The target is a cupin domain-containing protein from Lactiplantibacillus plantarum.

Target sequence: RTSKIEFVSVKLNLGNHTIMNNVSDHDDDQGGFEMAVTKIDLKTTMTYREHAITSKSFARKLGIELPFAMYAMAAGESISAEQSTLTRLFEVVDGTLTVRLATETDQEVHAGEMLVVPAHTVHTLVAEQPCQFIQLETK

Starting binder: DEEELEEIFLELLELVEPTIEELIAEFKEDDADEEVEYLTIGGYRLRIRLYVDPETGEIWLDLSVRRLD

Computed backbone of the complex, before any changes:
Amino acid sequence: RTSKIEFVSVKLNLGNHTIMNNVSDHDDDQGGFEMAVTKIDLKTTMTYREHAITSKSFARKLGIELPFAMYAMAAGESISAEQSTLTRLFEVVDGTLTVRLATETDQEVHAGEMLVVPAHTVHTLVAEQPCQFIQLETK
Amino acid sequence: DEEELEEIFLELLELVEPTIEELIAEFKEDDADEEVEYLTIGGYRLRIRLYVDPETGEIWLDLSVRRLD
Repeated sequence: RTSKIEFVSVKLNLGNHTIMNNVSDHDDDQGGFEMAVTKIDLKTTMTYREHAITSKSFARKLGIELPFAMYAMAAGESISAEQSTLTRLFEVVDGTLTVRLATETDQEVHAGEMLVVPAHTVHTLVAEQPCQFIQLETK
Repeated sequence: DEEELEEIFLELLELVEPTIEELIAEFKEDDADEEVEYLTIGGYRLRIRLYVDPETGEIWLDLSVRRLD
């Protein structure tokens, strides 16, 4: 079997993006991790697109040093054969995420539930219906 | 074959250019560190990644394509 994992890529610089209207304050020149308390509306932040998998990360802006992202998967989409060197936490916000494991029965994770997948555990994420979830990784 | 994949990549980019423009606008409005979209088109998966370089504040668009098995 000639399975080729080949890809082609290009990067483009789109220029500066400044949110704060060039507010370069005198005593706050990116000196630390001072963060305001922030509330995120999970359902409105994650956007479904047909035939797509989307993710958004605010980790750095929120002072979260470990991988953190929010996902929306259209019906019929999947992310195959994933694994991490970290523990993965999947919290489902909307719909149901199906997690397929090599040695176990599929796990259906409903809205309001969380699944903990240990490091080095191969898993496949499947959205039979549209779903939104948060993925966090930790030791 | 990489040359064939490059030709397909360019064709896919032309096809999805309006979508890329929409994603760029959304990214700027969301003010996120990173947003990624995967699109499945035919036997290919296109990855559209937008992120902010934390050292420069510049926005980068990282586009890639791979063949699905």

Every structure and every effect on binding described here is a computed prediction, not a measurement.

## Step 1: Asp31 and Tyr51

What happens when the binder swaps aspartate 31 to glutamine and tyrosine 51 to arginine? Asp31, in a loop, forms a salt bridge with target Lys61, and Tyr51, in the second strand, hydrogen-bonds to target Lys11.

Result: The pair is predicted to be harmless, and the starting design remains the parent, the best so far on which each step builds. Gln31 loses the salt bridge and Arg51 sits near the like-charged Lys11, suggesting that neither original contact is essential.

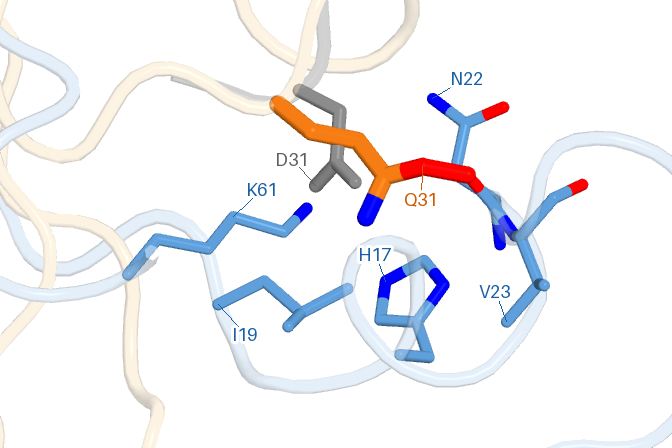
Aspartate 31 to glutamine, with the old side chain gray, the new one orange and target residues, including Val23 and Lys61, blue. These views use one predicted model apiece and draw its polar contacts as dashes; some don't hold up in repeat predictions, and the text doesn't count them.

## Step 2: Asp33 and Arg66

What about aspartate 33 to glutamine with arginine 66 to tyrosine? First-strand Asp33 hydrogen-bonds to the target backbone from Ala59 to Lys61, while third-strand Arg66 rests against target Phe7.

Result: The design ranks far lower. Tyr66 keeps Phe7 and adds target Ile5, but Gln33 retains only its backbone bond to target Ser57. A short carboxylate probably fits the target's backbone here better than a longer amide.

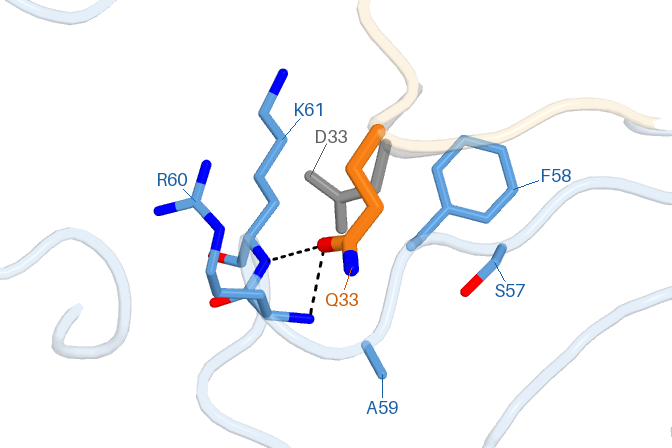
Aspartate 33 to glutamine, beside target Ser57 through Lys61.

## Step 3: Asp1 and Val65

How do aspartate 1 to serine and valine 65 to histidine fare? Asp1, at the binder's tip, grazes target Glu6, and third-strand Val65 pairs its backbone with target Val8.

Result: The ranking is essentially unchanged, and the parent stays. Ser1 makes no lasting contact. His65 loses the backbone bond but leans on Val8, which may compensate.

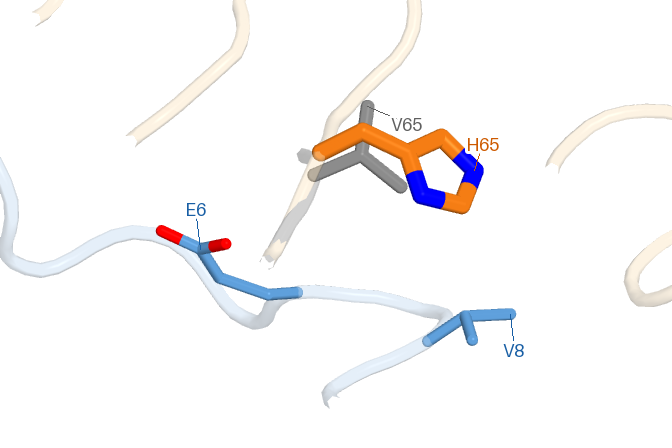
Valine 65 to histidine, near target Glu6 and Val8.

## Step 4: Tyr38 and Ile59

What follows from tyrosine 38 to glutamate and isoleucine 59 to valine? First-strand Tyr38 covers target Ile53 and bonds to its backbone. Third-strand Ile59 lies against target Leu14 and His17.

Result: The swaps are predicted to destabilize the complex greatly. Val59 keeps its contacts, but the binder shifts, Glu38 pairs with target Ser55, and the helix loses its salt bridges to target Arg49. A charge replacing the ring beside nonpolar Ile53 is the likelier cause.

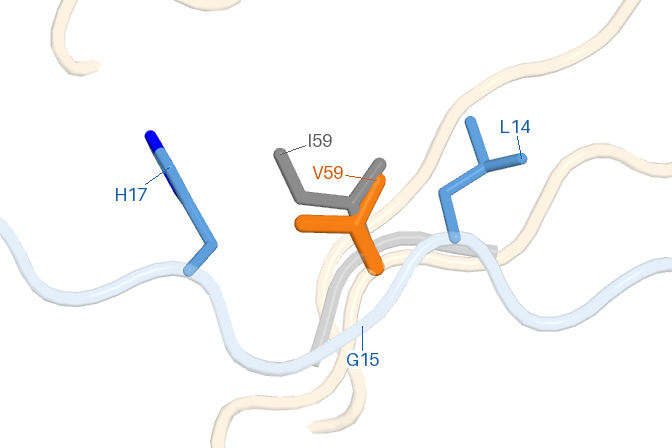
Isoleucine 59 to valine near target Leu14, Gly15 and His17, with the old binder overlaid on the new pose.

## Step 5: Leu5 and Glu26

How does the binder's helix take leucine 5 to isoleucine and glutamate 26 to phenylalanine? Leu5 touches target Glu6, Phe7 and Val8, and Glu26 forms salt bridges with target Arg49 and Lys56.

Result: The design ranks level with the parent and is not kept. Ile5 trades Phe7 for the target's own Ile5, and Phe26 only brushes Arg49. New contacts, including a backbone bond from binder Arg67 to target Glu6, may offset the lost bridges.

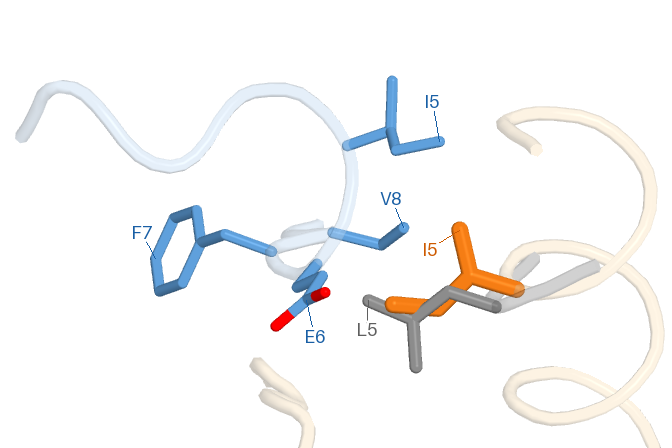
Leucine 5 to isoleucine, alongside target Ile5 through Val8.

## Step 6: Leu23 and Leu61

What do leucine 23 to tyrosine and leucine 61 to aspartate do? Helix residue Leu23 meets target Arg49. Third-strand Leu61 nestles against target Leu12 and Leu14, pairing backbones with Leu12.

Result: They are predicted to be harmful. Tyr23 still meets Arg49, but the binder moves and Asp61 leaves both leucines. That nonpolar patch probably cannot repay the cost of stripping water from a carboxylate.

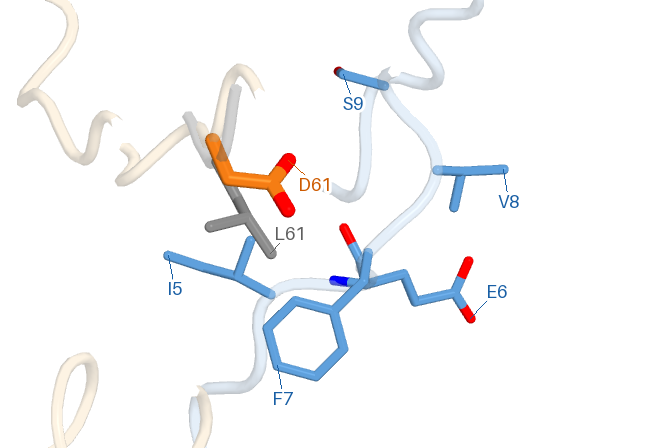
Leucine 61 to aspartate near target Ile5 through Ser9, with the old binder overlaid on the new pose.

## Step 7: Asp33 and Leu39

What comes of aspartate 33 to proline with leucine 39 to isoleucine? Asp33 holds the target stretch from Ser57 to Lys61, and loop residue Leu39 touches target Ala52.

Result: This design ranks lower. In a shifted pose, Ile39 meets target Thr54 and Pro33 has no stable partner. Proline lacks both a backbone NH and a carboxylate, which could explain the loss.

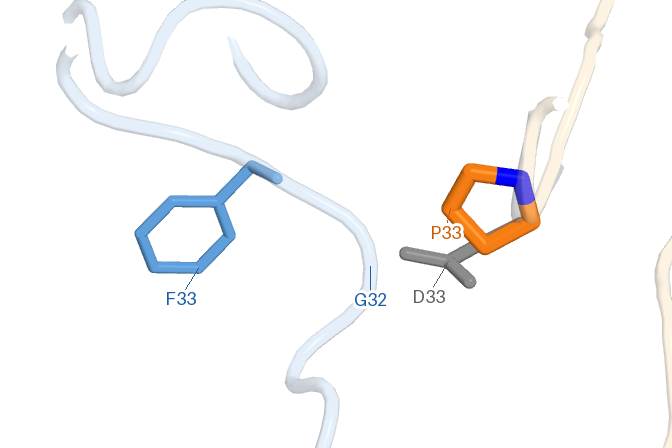
Aspartate 33 to proline near target Gly32 and Phe33, with the old binder overlaid on the new pose.

## Step 8: Glu34 and Leu39

What comes of glutamate 34 to lysine with leucine 39 to isoleucine? First-strand Glu34 pairs backbones with target Ser57, and Leu39 touches target Ala52.

Result: The pair is predicted to stabilize the complex, and this design becomes the parent. Ile39 lies against target Ile53, and the strand pairing slips by one residue, so binder Glu35 and Glu37 bond to target Ser55 and Ile53. Binder Asp30 and Asp31 gain hydrogen bonds to target Lys61 and Arg60. Since Lys34 sits near the like-charged target Lys56, the benefit probably comes from the new alignment.

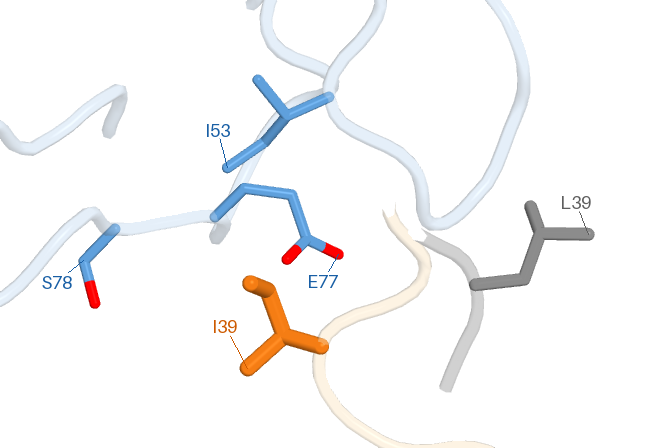
Leucine 39 to isoleucine near target Ile53, Glu77 and Ser78, with the old binder overlaid on the new pose.

## Step 9: Lys34 and Glu37

How does the first strand respond to lysine 34 to tyrosine and glutamate 37 to phenylalanine? Lys34 neighbors target Lys56, and Glu37 pairs with target Ile53.

Result: The design ranks far below the parent. Tyr34 bonds to target Ser57, Phe37 leaves Ile53 for target Thr54, and the hydrogen bonds just gained by binder Asp30 and Asp31 vanish. The new alignment seems to come undone.

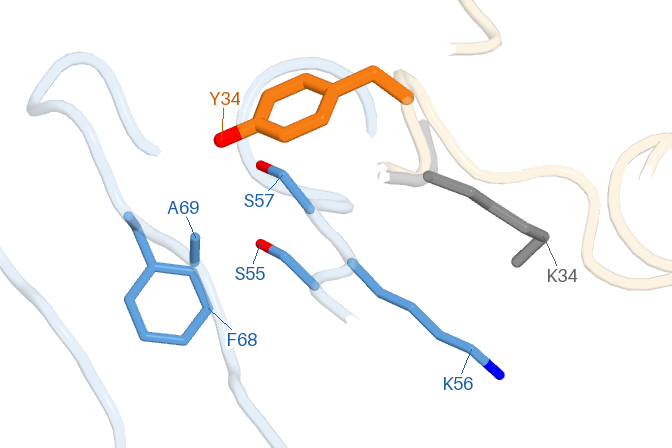
Lysine 34 to tyrosine, near target Ser55, Lys56 and Ser57.

## Step 10: Asp33 and Leu50

What about aspartate 33 to threonine and leucine 50 to glutamate? Asp33 now pairs with target Ser57 and forms a salt bridge with target Arg60. Second-strand Leu50 skims target Leu14.

Result: The swaps are predicted to be very harmful, and the binder cannot be placed reliably enough to read its contacts. Losing the bridge, or disturbing the binder's fold with a new charge, are only possible explanations.

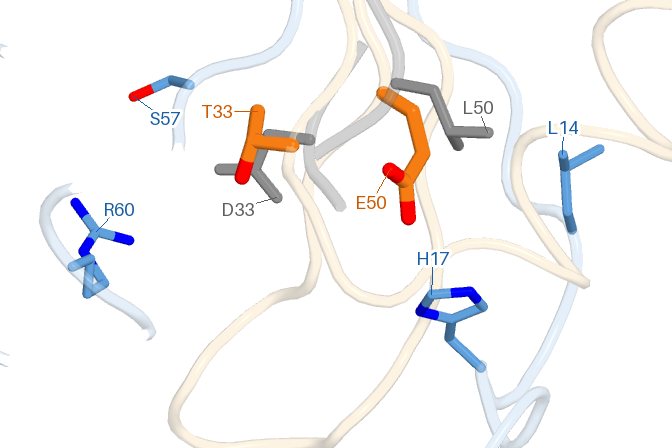
Aspartate 33 to threonine and leucine 50 to glutamate, with target Leu14, His17, Ser57 and Arg60.

## Step 11: Phe9 and Leu63

What is the effect of phenylalanine 9 to leucine and leucine 63 to isoleucine? Helix residue Phe9 touches target Val10, whose backbone pairs with third-strand Leu63.

Result: The pair is predicted to be helpful and is carried forward in a new parent. Leu9 spans target Val8, Ser9 and Val10, Ile63 keeps the backbone bond, and binder Glu6 regains Val8. Leucine may fit these valines more snugly, and branched isoleucine generally suits strands, but their shares cannot be separated.

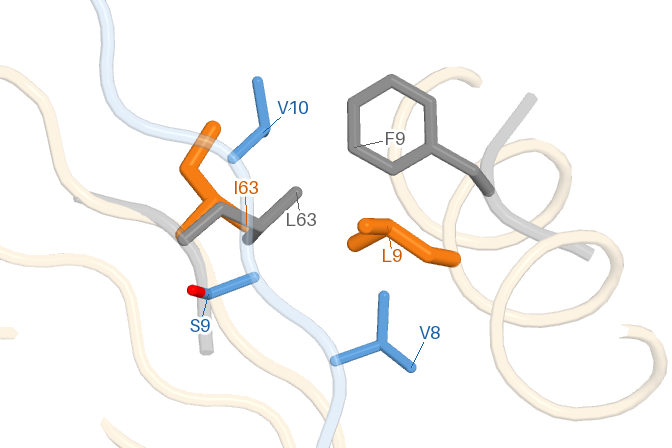
Phenylalanine 9 to leucine and leucine 63 to isoleucine, beside target Val8, Ser9 and Val10.

## Step 12: Glu6 and Ile59

How do glutamate 6 to methionine and isoleucine 59 to valine fare? Helix residue Glu6 touches target Val8, and Ile59 now contacts target Leu14 through His17, plus Met20.

Result: The ranking hardly moves, so the parent stands. Met6 adds target Val10, while Val59 covers less surface but keeps its backbone bonds. This tolerance points toward Glu38 as the trouble in step 4.

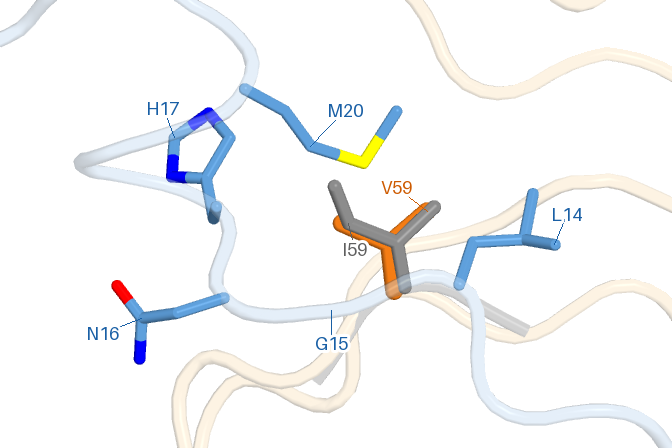
Isoleucine 59 to valine, near target Leu14, His17 and Met20.

## Step 13: Glu35 and Asp62

What follows from glutamate 35 to isoleucine and aspartate 62 to glutamate? First-strand Glu35 pairs with target Ser55, and third-strand Asp62 rests on target Lys11.

Result: Strong destabilization of the complex is predicted. Ile35 gives up its backbone bond and lies against target Lys56, Glu62 scarcely reaches Lys11, and binder Asp31 loses its hydrogen bond to target Arg60. Disturbed strand pairing is a plausible cause, though either swap could contribute.

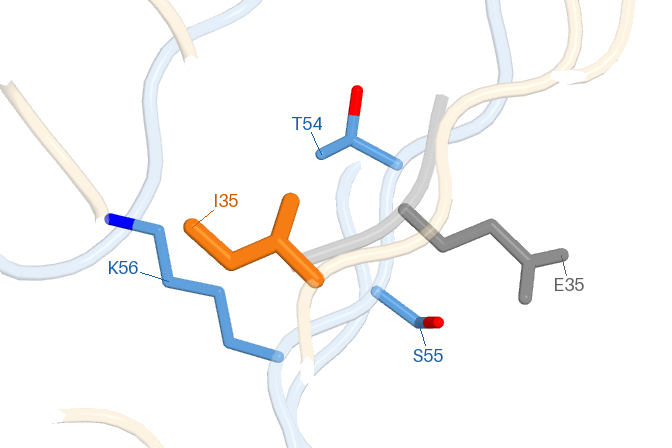
Glutamate 35 to isoleucine, beside target Thr54, Ser55 and Lys56.

## Step 14: Ala32 and Lys34

What do alanine 32 to valine and lysine 34 to glutamate do? Loop residue Ala32 touches target Lys56 and Phe58, and Lys34 sits close to that same lysine.

Result: The design ranks much lower, despite removing a repulsion. Val32 keeps both contacts, but Glu34 pairs with target Ser57 again, and binder Asp30 loses target Phe58 and Lys61. As with tyrosine, position 34 may be pulling the strand toward its old alignment.

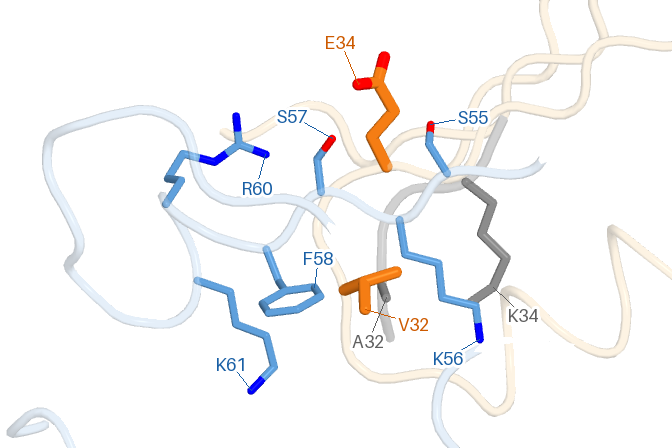
Alanine 32 to valine and lysine 34 to glutamate, near target Lys56, Ser57 and Phe58.

## Step 15: Glu2 and Ala32

What if alanine 32 to valine comes with glutamate 2 to arginine? Ala32 touches target Lys56 and Phe58, and helix residue Glu2 touches target Ile5.

Result: The pair is predicted to be harmless but is not adopted. Val32 holds the same partners, and Arg2 only grazes the target. This suggests that losing Lys34 drove the drop in step 14.

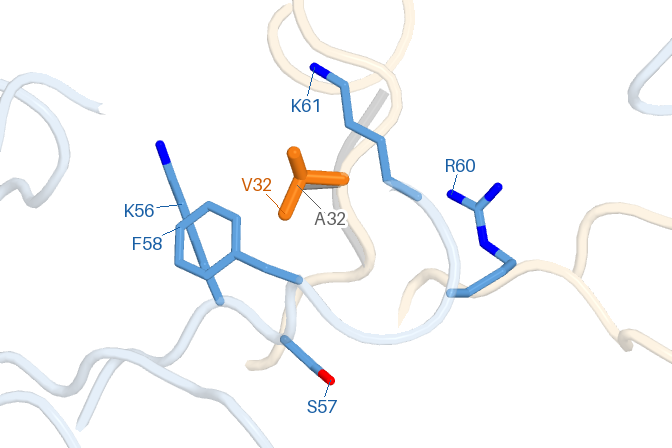
Alanine 32 to valine, beside target Lys56 and Phe58.

## Step 16: Leu9 and Asp33

How about leucine 9 to arginine with aspartate 33 to leucine? Leu9 covers target Val8 through Val10, and Asp33 bonds to target Ser57 and Arg60.

Result: This variant ranks far lower. Arg9 finds no steady partner, neighboring helix residues lose target Val8, and Leu33 keeps the backbone bond without the salt bridge. Both swaps look mismatched, putting charge by a nonpolar patch and a nonpolar group by a charge.

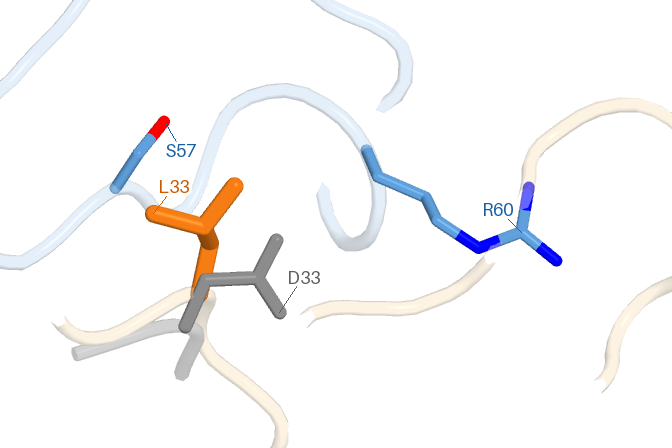
Aspartate 33 to leucine, near target Ser57 and Arg60.

## Step 17: Glu37 and Asp69

What happens with glutamate 37 to alanine and aspartate 69 to asparagine? Glu37 pairs with target Ile53, while Asp69, at the binder's end, has no regular contact.

Result: The swaps are predicted to be harmful. Asn69 stays free, and Ala37 loses the backbone bond. Alanine can make that bond in principle, so the effect may be indirect, through how the strand sits.

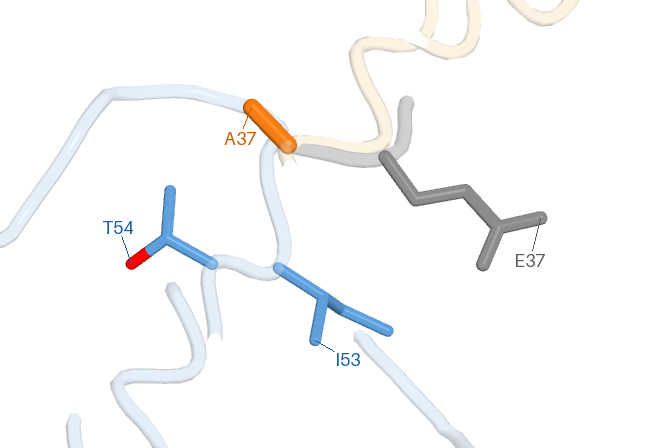
Glutamate 37 to alanine, beside target Ile53 and Thr54.

## Step 18: Glu6 and Ala32

How do glutamate 6 to methionine and alanine 32 to valine combine? Glu6 touches target Val8, and Ala32 touches target Lys56 and Phe58.

Result: The design ranks about even with the parent, which is retained. Met6 again adds target Val10 and Val32 keeps its partners, while binder Asp30 loses Phe58. Small gains and losses may cancel.

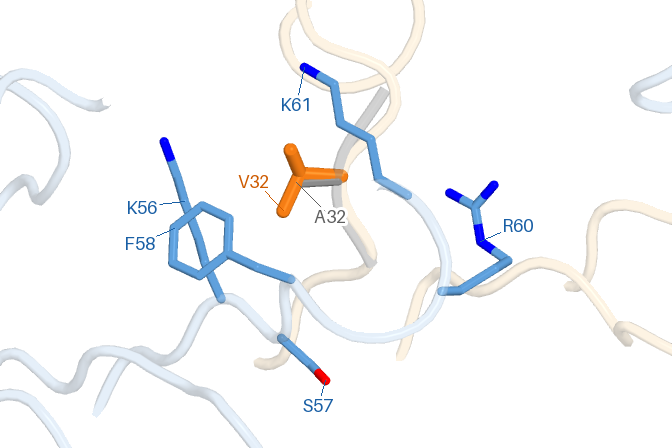
Alanine 32 to valine, with target Lys56, Phe58 and Lys61.

## What does this target want from a binder?

The best design overall comes from step 11 and ranks far higher than the start, with a confidently predicted interface. It carries phenylalanine 9 to leucine, glutamate 34 to lysine, leucine 39 to isoleucine and leucine 63 to isoleucine.

Final binder: DEEELEEILLELLELVEPTIEELIAEFKEDDADKEVEYITIGGYRLRIRLYVDPETGEIWLDISVRRLD

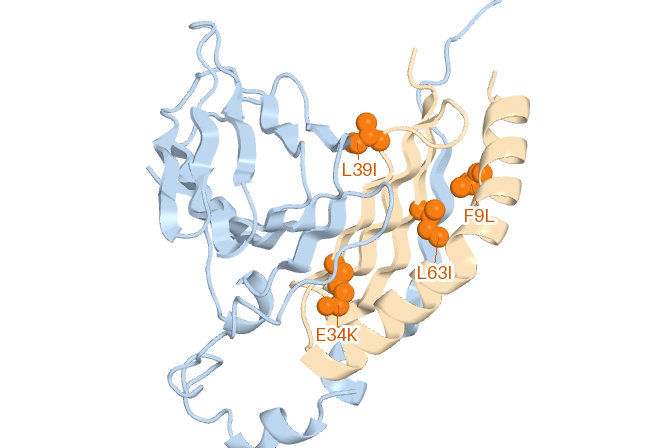
The final complex, with the target pale blue, the binder pale orange and side chains that differ from the start as orange spheres.

The predictions favor backbone pairing along two target strands. The binder's third strand follows target Val8 to Gly15, supported by nonpolar side chains: leucine at binder positions 9 and 61, isoleucine or valine at 59, and isoleucine at 63.

The first strand follows target Ile53 to Ser57 through binder Asp33, Glu35 and Glu37, an alignment that appears with Lys34 and Ile39 together. Aspartate is favored at 33, next to target Arg60, and every design replacing it ranks lower.

Binder positions 2, 6 and 32 tolerate the swaps tried in at least one pairing. Although swaps always come in pairs, the predictions argue against charges at binder positions 9, 38 and 61, and against changes at 33, 34, 35 or 37 that disturb the strand pairing, even one that seems to relieve a repulsion.